Shaping a minibinder against a WXG100 family protein

The target is a WXG100 family type VII secretion target from Promicromonospora.

Target sequence: MPSATLSPEEFRVQLGQLRAAIGAVRREHATITAAMGQVETEFARAKEAWSTPAALTYEDVQKWFEHAAHELEELLAEMTRRMQHSYEVYRDVEERNSRNLSPQHNQQNGR

Starting binder: MDELEKRLIELFDSLVRLSEITERFIDIFDNIVDDVDVDDDVFKFLIRALEKLRKKGNDFIKQVERVLDRKFKRR

Structure prediction before any mutation:
């Protein structure tokens, strides 16, 4: 964000938009997790219908998918955590700057 | 069309859907990565890892297509 060229109010609006975008990322993460679970379910159901030696090639694809899904889930969780942390850093800076620019009634602490 | 073929088609559709959702996630993330002022090396690493997983997803779909083609087309 080019925060040096934005007013405090414009920066606050962009922080809200960034928070909303991160929320969309979190929802897509949950959707991906559910879709990976459905794929695993469909692998299991098709495996039960499979009665020939070619099922060994099928199991190799299933195991590869389970491994890839696990890696994807860990990566998605780590990235989401880092994006949320970055937002919180920007939010804390904006809140400090807003108090400094409007040094009036910020005496309600202690709750 | 037998039960196995039907289940494999549904599995294939689930994998295609997952690949499309993964690509959408990467696009959303790429649109906000410049808005997050954190160490560029950290975010470059994360973007590259996401692109690698997207490529793995596409390769996975191709592998499933080959398995399904061998099972349901005369070889």
């Amino acid at each position: 964000m080019p925060s040096a060229t934005l007013s405090p109010e414009e920066f606050r609006v962009q922080l809200g938009q960034l928070r909303a975008a991160i929320g969309a990322v979190r929802r897509e993460h949950a959707t991906i997790t559910a879709a990976m679970g459905q794929v695993e379910t469909e692998f299991a159901r098709a495996k039960e219908a499979w009665s020939t030696p070619a099922a060994l090639t099928y199991e190799d694809v299933q195991k590869w998918f389970e491994h890839a899904a696990h890696e994807l889930e860990e990566l998605l969780a780590e990235m989401t955590r880092r994006m949320q942390h970055s937002y919180e850093v920007y939010r804390d800076v904006e809140e400090r700057n807003s108090r400094n620019l409007s040094p009036q009634h910020n005496q309600q602490n202690g709750r | 069309m037998d039960e196995l073929e039907k289940r494999l088609i549904e599995l294939f559709d689930s994998l295609v859907r997952l690949s499309e959702i993964t690509e959408r996630f990467i696009d959303i993330f790429d649109n906000i990565v410049d808005d997050v002022d954190v160490d560029d090396d950290v975010f470059k690493f994360l973007i590259r890892a996401l692109e690698k997983l997207r490529k793995k997803g596409n390769d996975f779909i191709k592998q499933v297509e080959r398995v399904l083609d061998r099972k349901f087309k005369r070889r």

All structures and binding effects described here are computed predictions, not measurements.

Problem: How does the binder swap D37G look for predicted binding?

Solution: Unremarkable, with binding about unchanged. The starting binder has no reliable pose, and the new loop glycine only grazes target M1 and S86. The starting binder remains the parent, the best design so far, on which each trial builds.

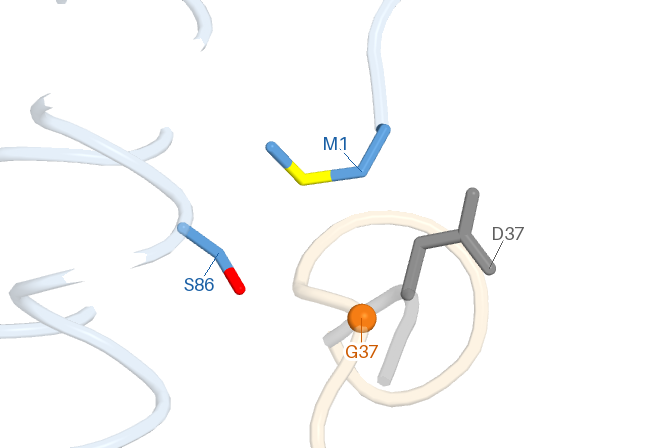
D37G near target M1 and S86, with the old side chain gray, the new one orange and target residues blue. Only one of the repeated predictions is pictured each time, with dashes for its possible hydrogen bonds; the text counts only contacts that most of the models share.

Problem: Is L15K/R17N predicted to bind more strongly than the parent?

Solution: No, modelled binding weakens. Both swaps lie in the binder's first helix, where one adds a charge and the other removes one. Neither design docks convincingly, so contacts cannot explain the drop. The parent stays.

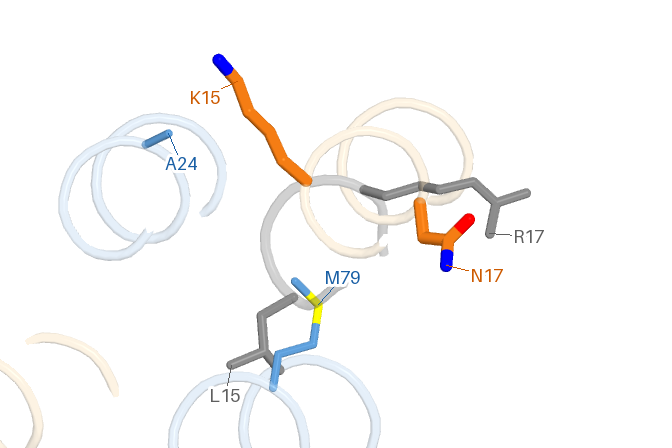
L15K/R17N with target A24 and M79.

Problem: Is S14Y/V38L expected to keep, gain or lose binding?

Solution: It is likely to gain a great deal. A defined pose emerges, with binder Y14 in the first helix lying against target Q38 and E42, and binder L38 in the loop brushing target M83 and Y90. Tyrosine offers far more surface than serine and tolerates polar neighbors, which may suit this spot, but the credit belongs to the pair. This becomes the parent.

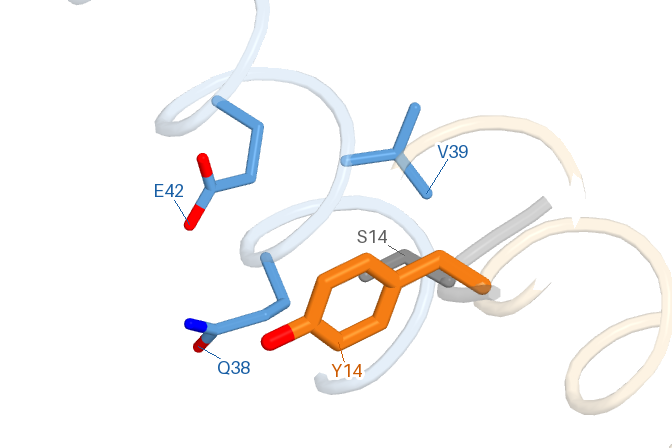
S14Y with target Q38, V39 and E42.

Problem: Does L11Y strengthen or weaken the modelled complex?

Solution: It weakens it sharply and is dropped. In the parent, binder L11 rests on target F43. The tyrosine instead meets target M36, F65 and L72 in a shifted pose. Binder Y14 trades target E42 for A35, while binder L8 and L15 lose target Y58 and F65, respectively. The ring is probably too bulky for the leucine's place.

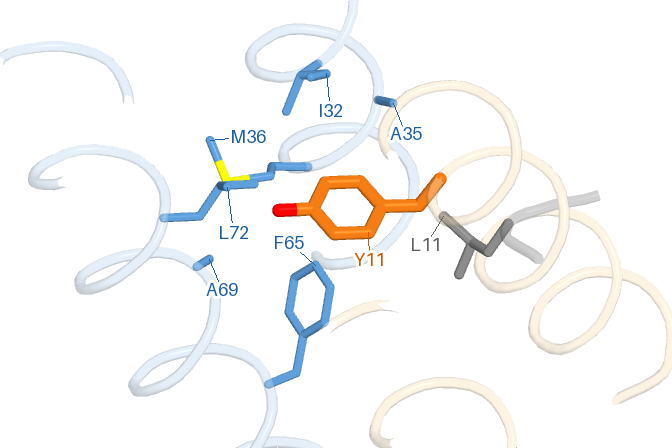
L11Y with target M36, F65 and L72.

Problem: How does L11I/L53I look in the predictions?

Solution: Very poor; binding deteriorates and the parent stands. Binder L11 loses its place on target F43, and binder L53, in the second helix, its place on target L75, L76 and M79, as the pose becomes uncertain. Isoleucine is equally greasy but branches nearer the backbone, so shape may matter at one or both sites.

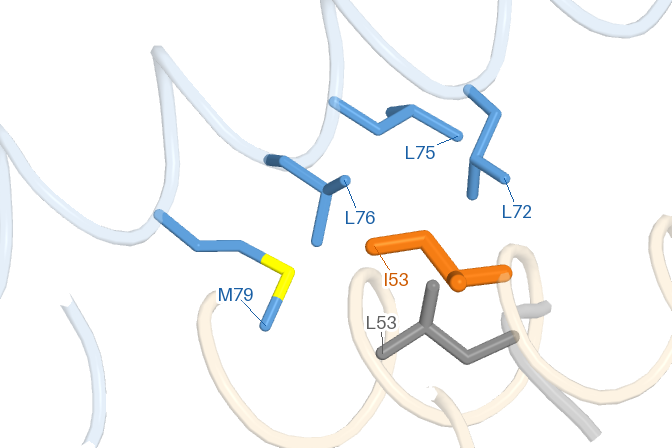
L53I with target L72, L75, L76 and M79.

Problem: Does D35I bring stronger predicted binding than the parent has?

Solution: No, it is far weaker and is set aside. Binder D35, at the end of the first helix, makes a backbone hydrogen bond to target Q14, and the variant has no dependable pose. Isoleucine could in principle keep a backbone bond, so the aspartate may help indirectly by shaping the helix end.

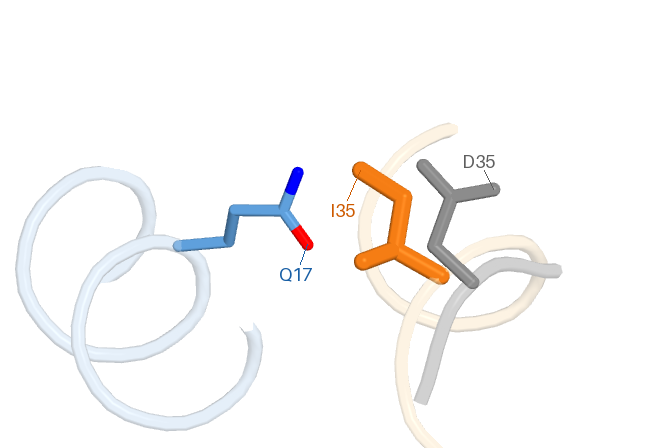
D35I with target Q17.

Problem: Should R7A/D59S be expected to keep, gain or lose binding?

Solution: It is likely to lose heavily, so the parent stays. Binder R7 forms a salt bridge with target E42 and leans on target A46. Alanine cannot pair charges, and it ends up beside target Q38 and V39 in a different pose. Binder position 59 skims target W64 either way. The lost bridge is a plausible cause, though this trial does not isolate it.

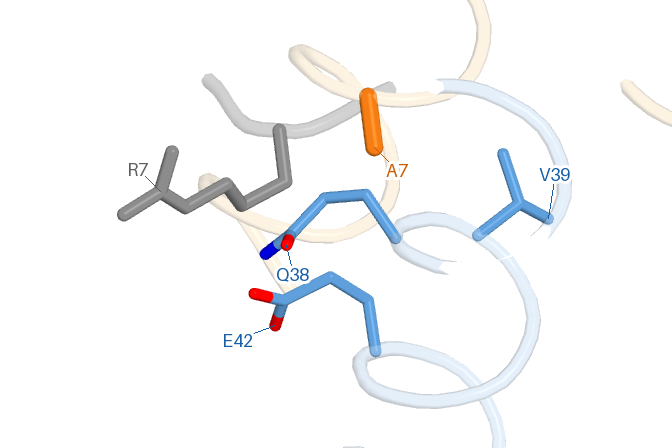
R7A with target Q38, V39 and E42.

Problem: Is A49M predicted to strengthen or weaken the complex?

Solution: It weakens it greatly and is discarded. Binder A49, in the second helix, sits against target M79, and with methionine there the binder finds no trustworthy pose. The helices probably approach too closely here for a long side chain.

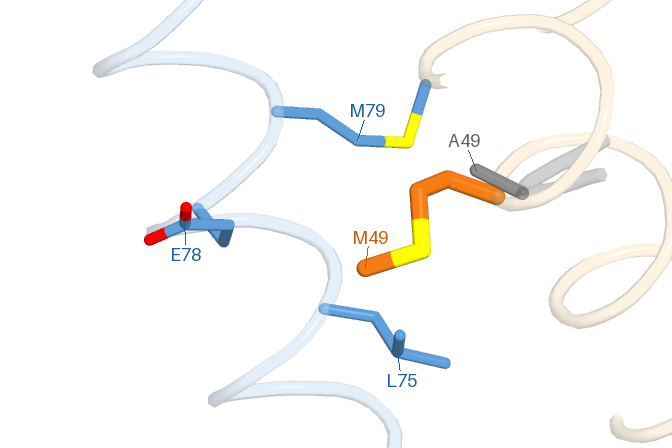
A49M with target L75, E78 and M79.

Problem: How does D39P look for modelled binding?

Solution: Very poor, and the parent is kept. Binder D39, in the loop, lies against target Y90 and shares a backbone hydrogen bond with it. With proline, no clear pose remains. The loop may depend on the particular shape and polarity of aspartate, neither of which proline supplies.

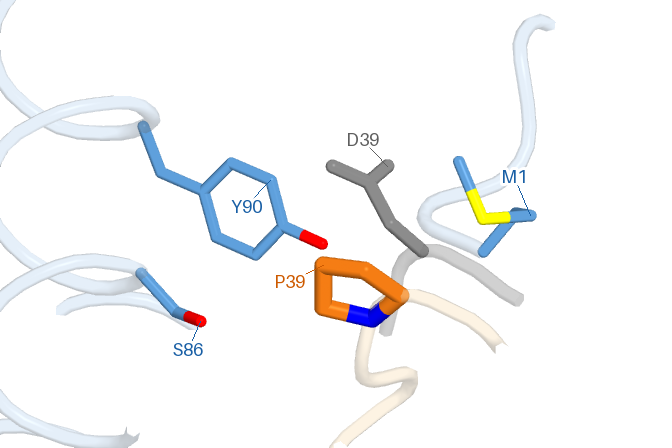
D39P with target M1, S86 and Y90.

Problem: Is D39E expected to bind more strongly than the parent?

Solution: No, predicted binding falls steeply and the parent stays. Glutamate keeps both the charge and the backbone NH, yet the pose that brings binder D39 to target Y90 is again lost. Charge alone seems insufficient, and the shorter reach of aspartate may be what fits this turn.

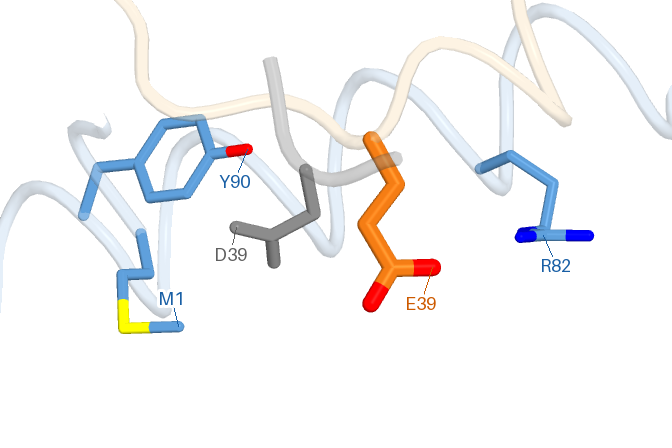
D39E laid onto the parent's pose, with target M1, R82 and Y90.

Problem: Would R24Y/D37F be expected to keep, gain or lose binding?

Solution: A large loss is likely, and neither swap is retained. In the parent, binder R24 in the first helix makes a salt bridge with target E28, and binder D37 makes a backbone hydrogen bond to target Q14. The variant cannot be placed reliably. Tyrosine gives up the charge pair and phenylalanine may crowd the loop; either could be responsible.

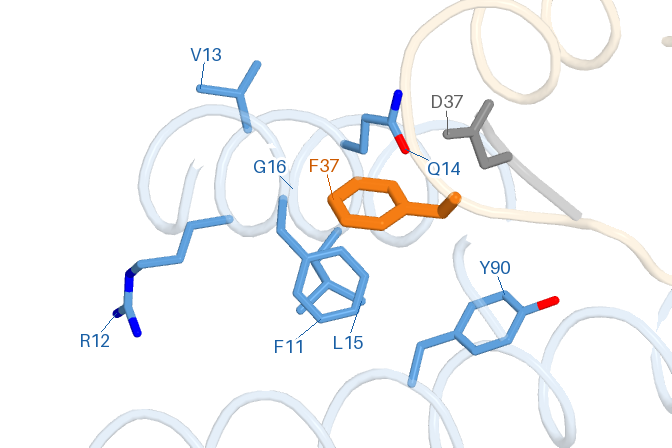
D37F laid onto the parent's pose, with target residues including Q14 and Y90.

Problem: Does K56M/F60L strengthen or weaken the predicted complex?

Solution: It weakens it markedly and is not kept. On the binder's second helix, K56 pairs with target E71 and touches L72, while F60 nestles against target W64, F65 and A68. The swaps remove a charge and an aromatic ring together, and the pose becomes unreliable. Their separate effects are unknown.

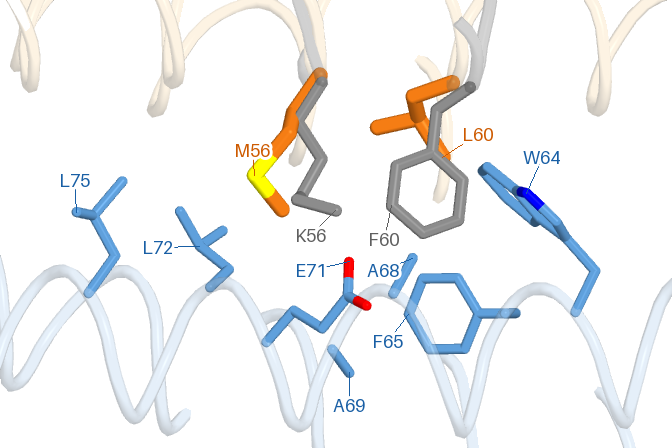
K56M/F60L with target W64, F65, A68, E71 and L72.

Problem: How does L4V/D59T look for computed binding?

Solution: Unremarkable; it is about level with the parent, which stays. Near the start of the binder, L4 rests on target W50, and valine keeps that contact while adding target A49. Binder T59 meets target W64 more fully than aspartate does. These modest changes appear tolerated together, without a clear benefit.

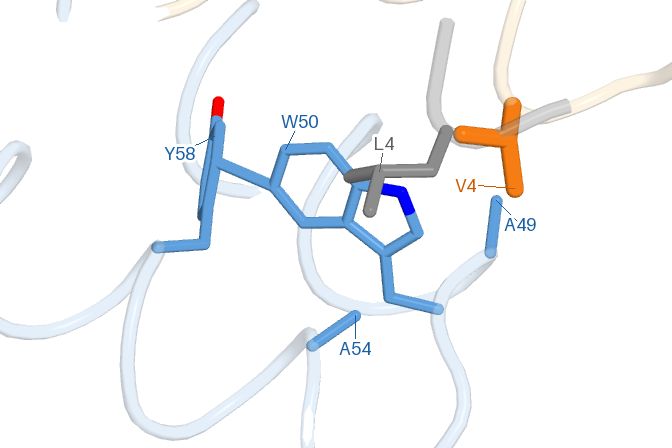
L4V with target A49, W50, A54 and Y58.

Problem: Does L4A/K56G improve on the parent's predicted binding?

Solution: No, binding is much weaker and the parent holds. No convincing pose survives. Alanine at binder position 4 offers little to target W50, while glycine at 56 forfeits the bridge to target E71 and tends to loosen a helix. Either change could account for the result.

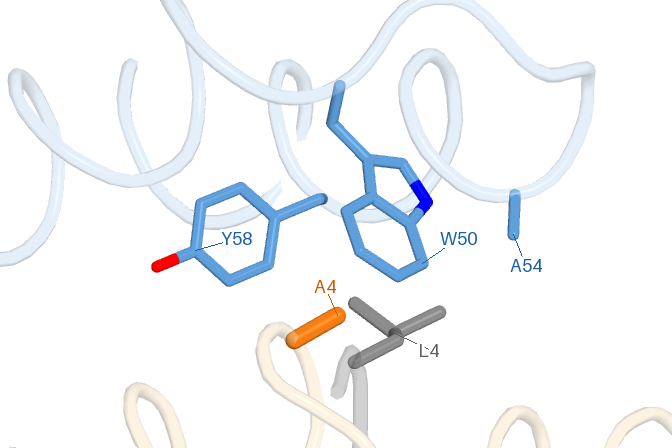
L4A laid onto the parent's pose, with target W50, A54 and Y58.

Problem: Is R7P/K56R expected to keep, gain or lose binding?

Solution: It is likely to lose a great deal and is dropped. The parent bridges binder R7 to target E42 and binder K56 to target E71, but the variant has no settled pose. Proline removes the first charge and can disrupt the helix. Arginine preserves the second charge, making proline the likelier cause, although neither is tested alone.

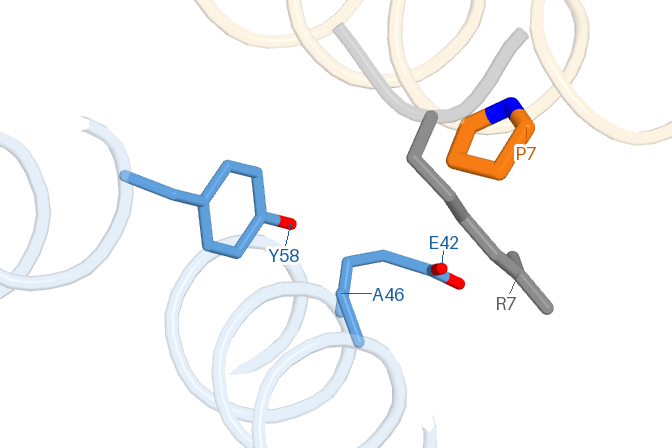
R7P laid onto the parent's pose, with target E42, A46 and Y58.

Problem: Does I21S strengthen or weaken the complex in the model?

Solution: It strengthens it, and this becomes the parent. Binder I21, in the first helix, presses on target T31 and I32, whereas serine only lightly meets these and target E28. Elsewhere, binder L11 gains target V39 and binder L8 loses target Y58. A small polar residue may let the helix settle better beside the partly polar target surface, though the contacts alone do not explain the gain.

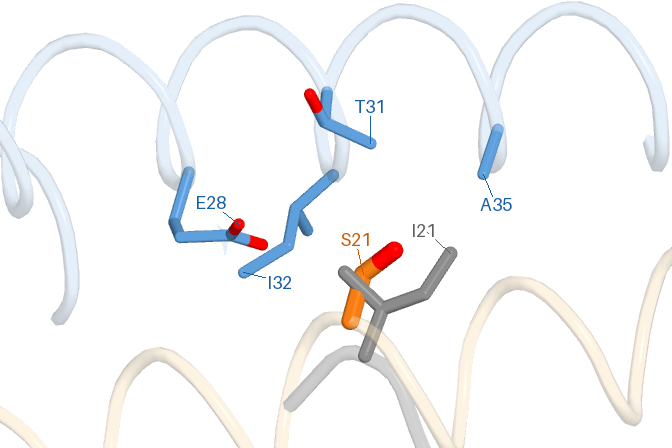
I21S with target E28, T31, I32 and A35.

Problem: How does L46Y/Q63W look for predicted binding?

Solution: Poor; binding deteriorates and the parent stays. On the binder's second helix, L46 rests on target M83, while tyrosine lies against target R82 and hydrogen bonds to the backbone of R82 and M83. Binder W63 keeps the glutamine's contact with target W64 and adds V61. Binder I32 and V36 gain contacts too, but binder D39 loses target Y90 and binder D41 loses its salt bridge to target R82. Those losses may outweigh what the larger rings add.

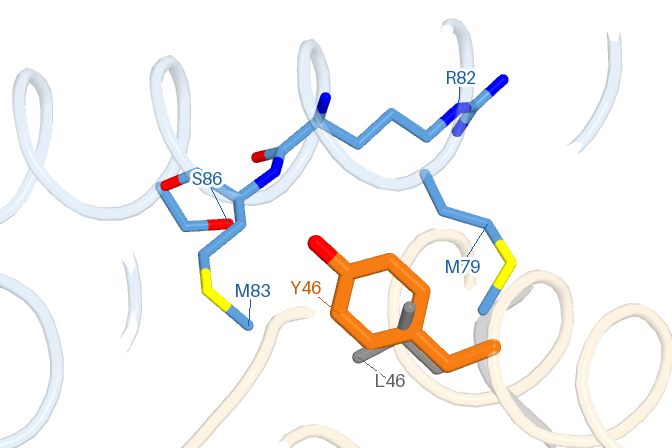
L46Y with target M79, R82, M83 and S86.

Problem: Is L11I alone predicted to bind more strongly than the parent?

Solution: No, it roughly matches the parent, which is retained. Binder I11 keeps the leucine's contacts with target E42 and F43 but loses V39. Binder S21 gains a hydrogen bond to target E28, while binder F25 and K71 lose target H29 and W50, respectively. This tolerance points to L53I as the trouble in the earlier pair, although the parent has since changed.

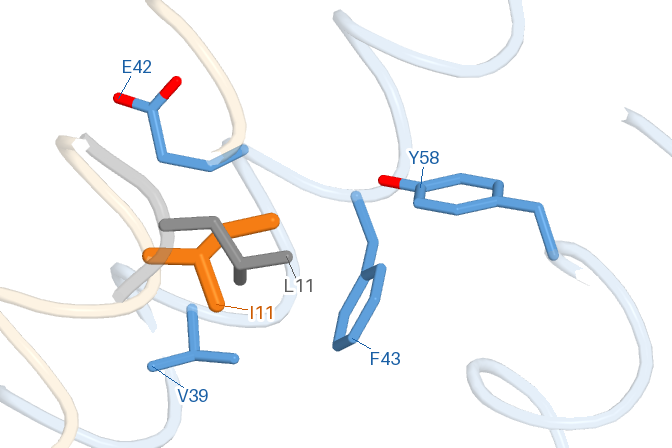
L11I with target V39, E42, F43 and Y58.

The best design overall carries S14Y/I21S/V38L. It has a confidently modelled interface and is predicted to bind far better than the starting binder.

Final binder: MDELEKRLIELFDYLVRLSESTERFIDIFDNIVDDVDLDDDVFKFLIRALEKLRKKGNDFIKQVERVLDRKFKRR

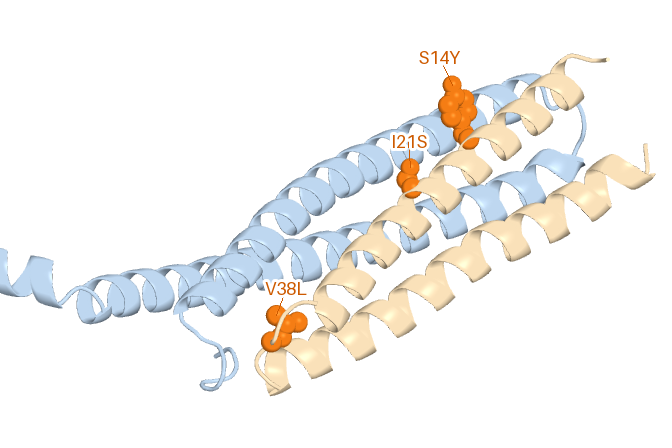
The final complex, with the target pale blue, the binder pale orange and side chains that differ from the start as orange spheres.

The predictions favor two binder helices that lay hydrophobic side chains along the target's helices. Binder L18, F25, F29 and I32 cover a strip including target V25, I32, M36 and M83, while binder L53 and F60 meet target L75, M79, W64 and F65. These roles mostly rest on the modelled structure. The trials favor tyrosine at binder position 14 together with leucine at 38, leucine or isoleucine at 11, serine at 21, and alanine at 49. Leucine or valine appears to serve at binder position 4, against target W50.

Among polar residues, the predictions favor keeping binder D35 and D39, beside target Q14 and Y90. They also support, less directly, the salt bridges from binder R24, D41 and K56 to target E28, R82 and E71, respectively. Binder R7 seems worth keeping, although in the final model it lies against target R45 and A46 without its earlier bridge. What to avoid is extra bulk at binder positions 11 and 49, replacing those two aspartates, and probably isoleucine at 53 or proline within a helix.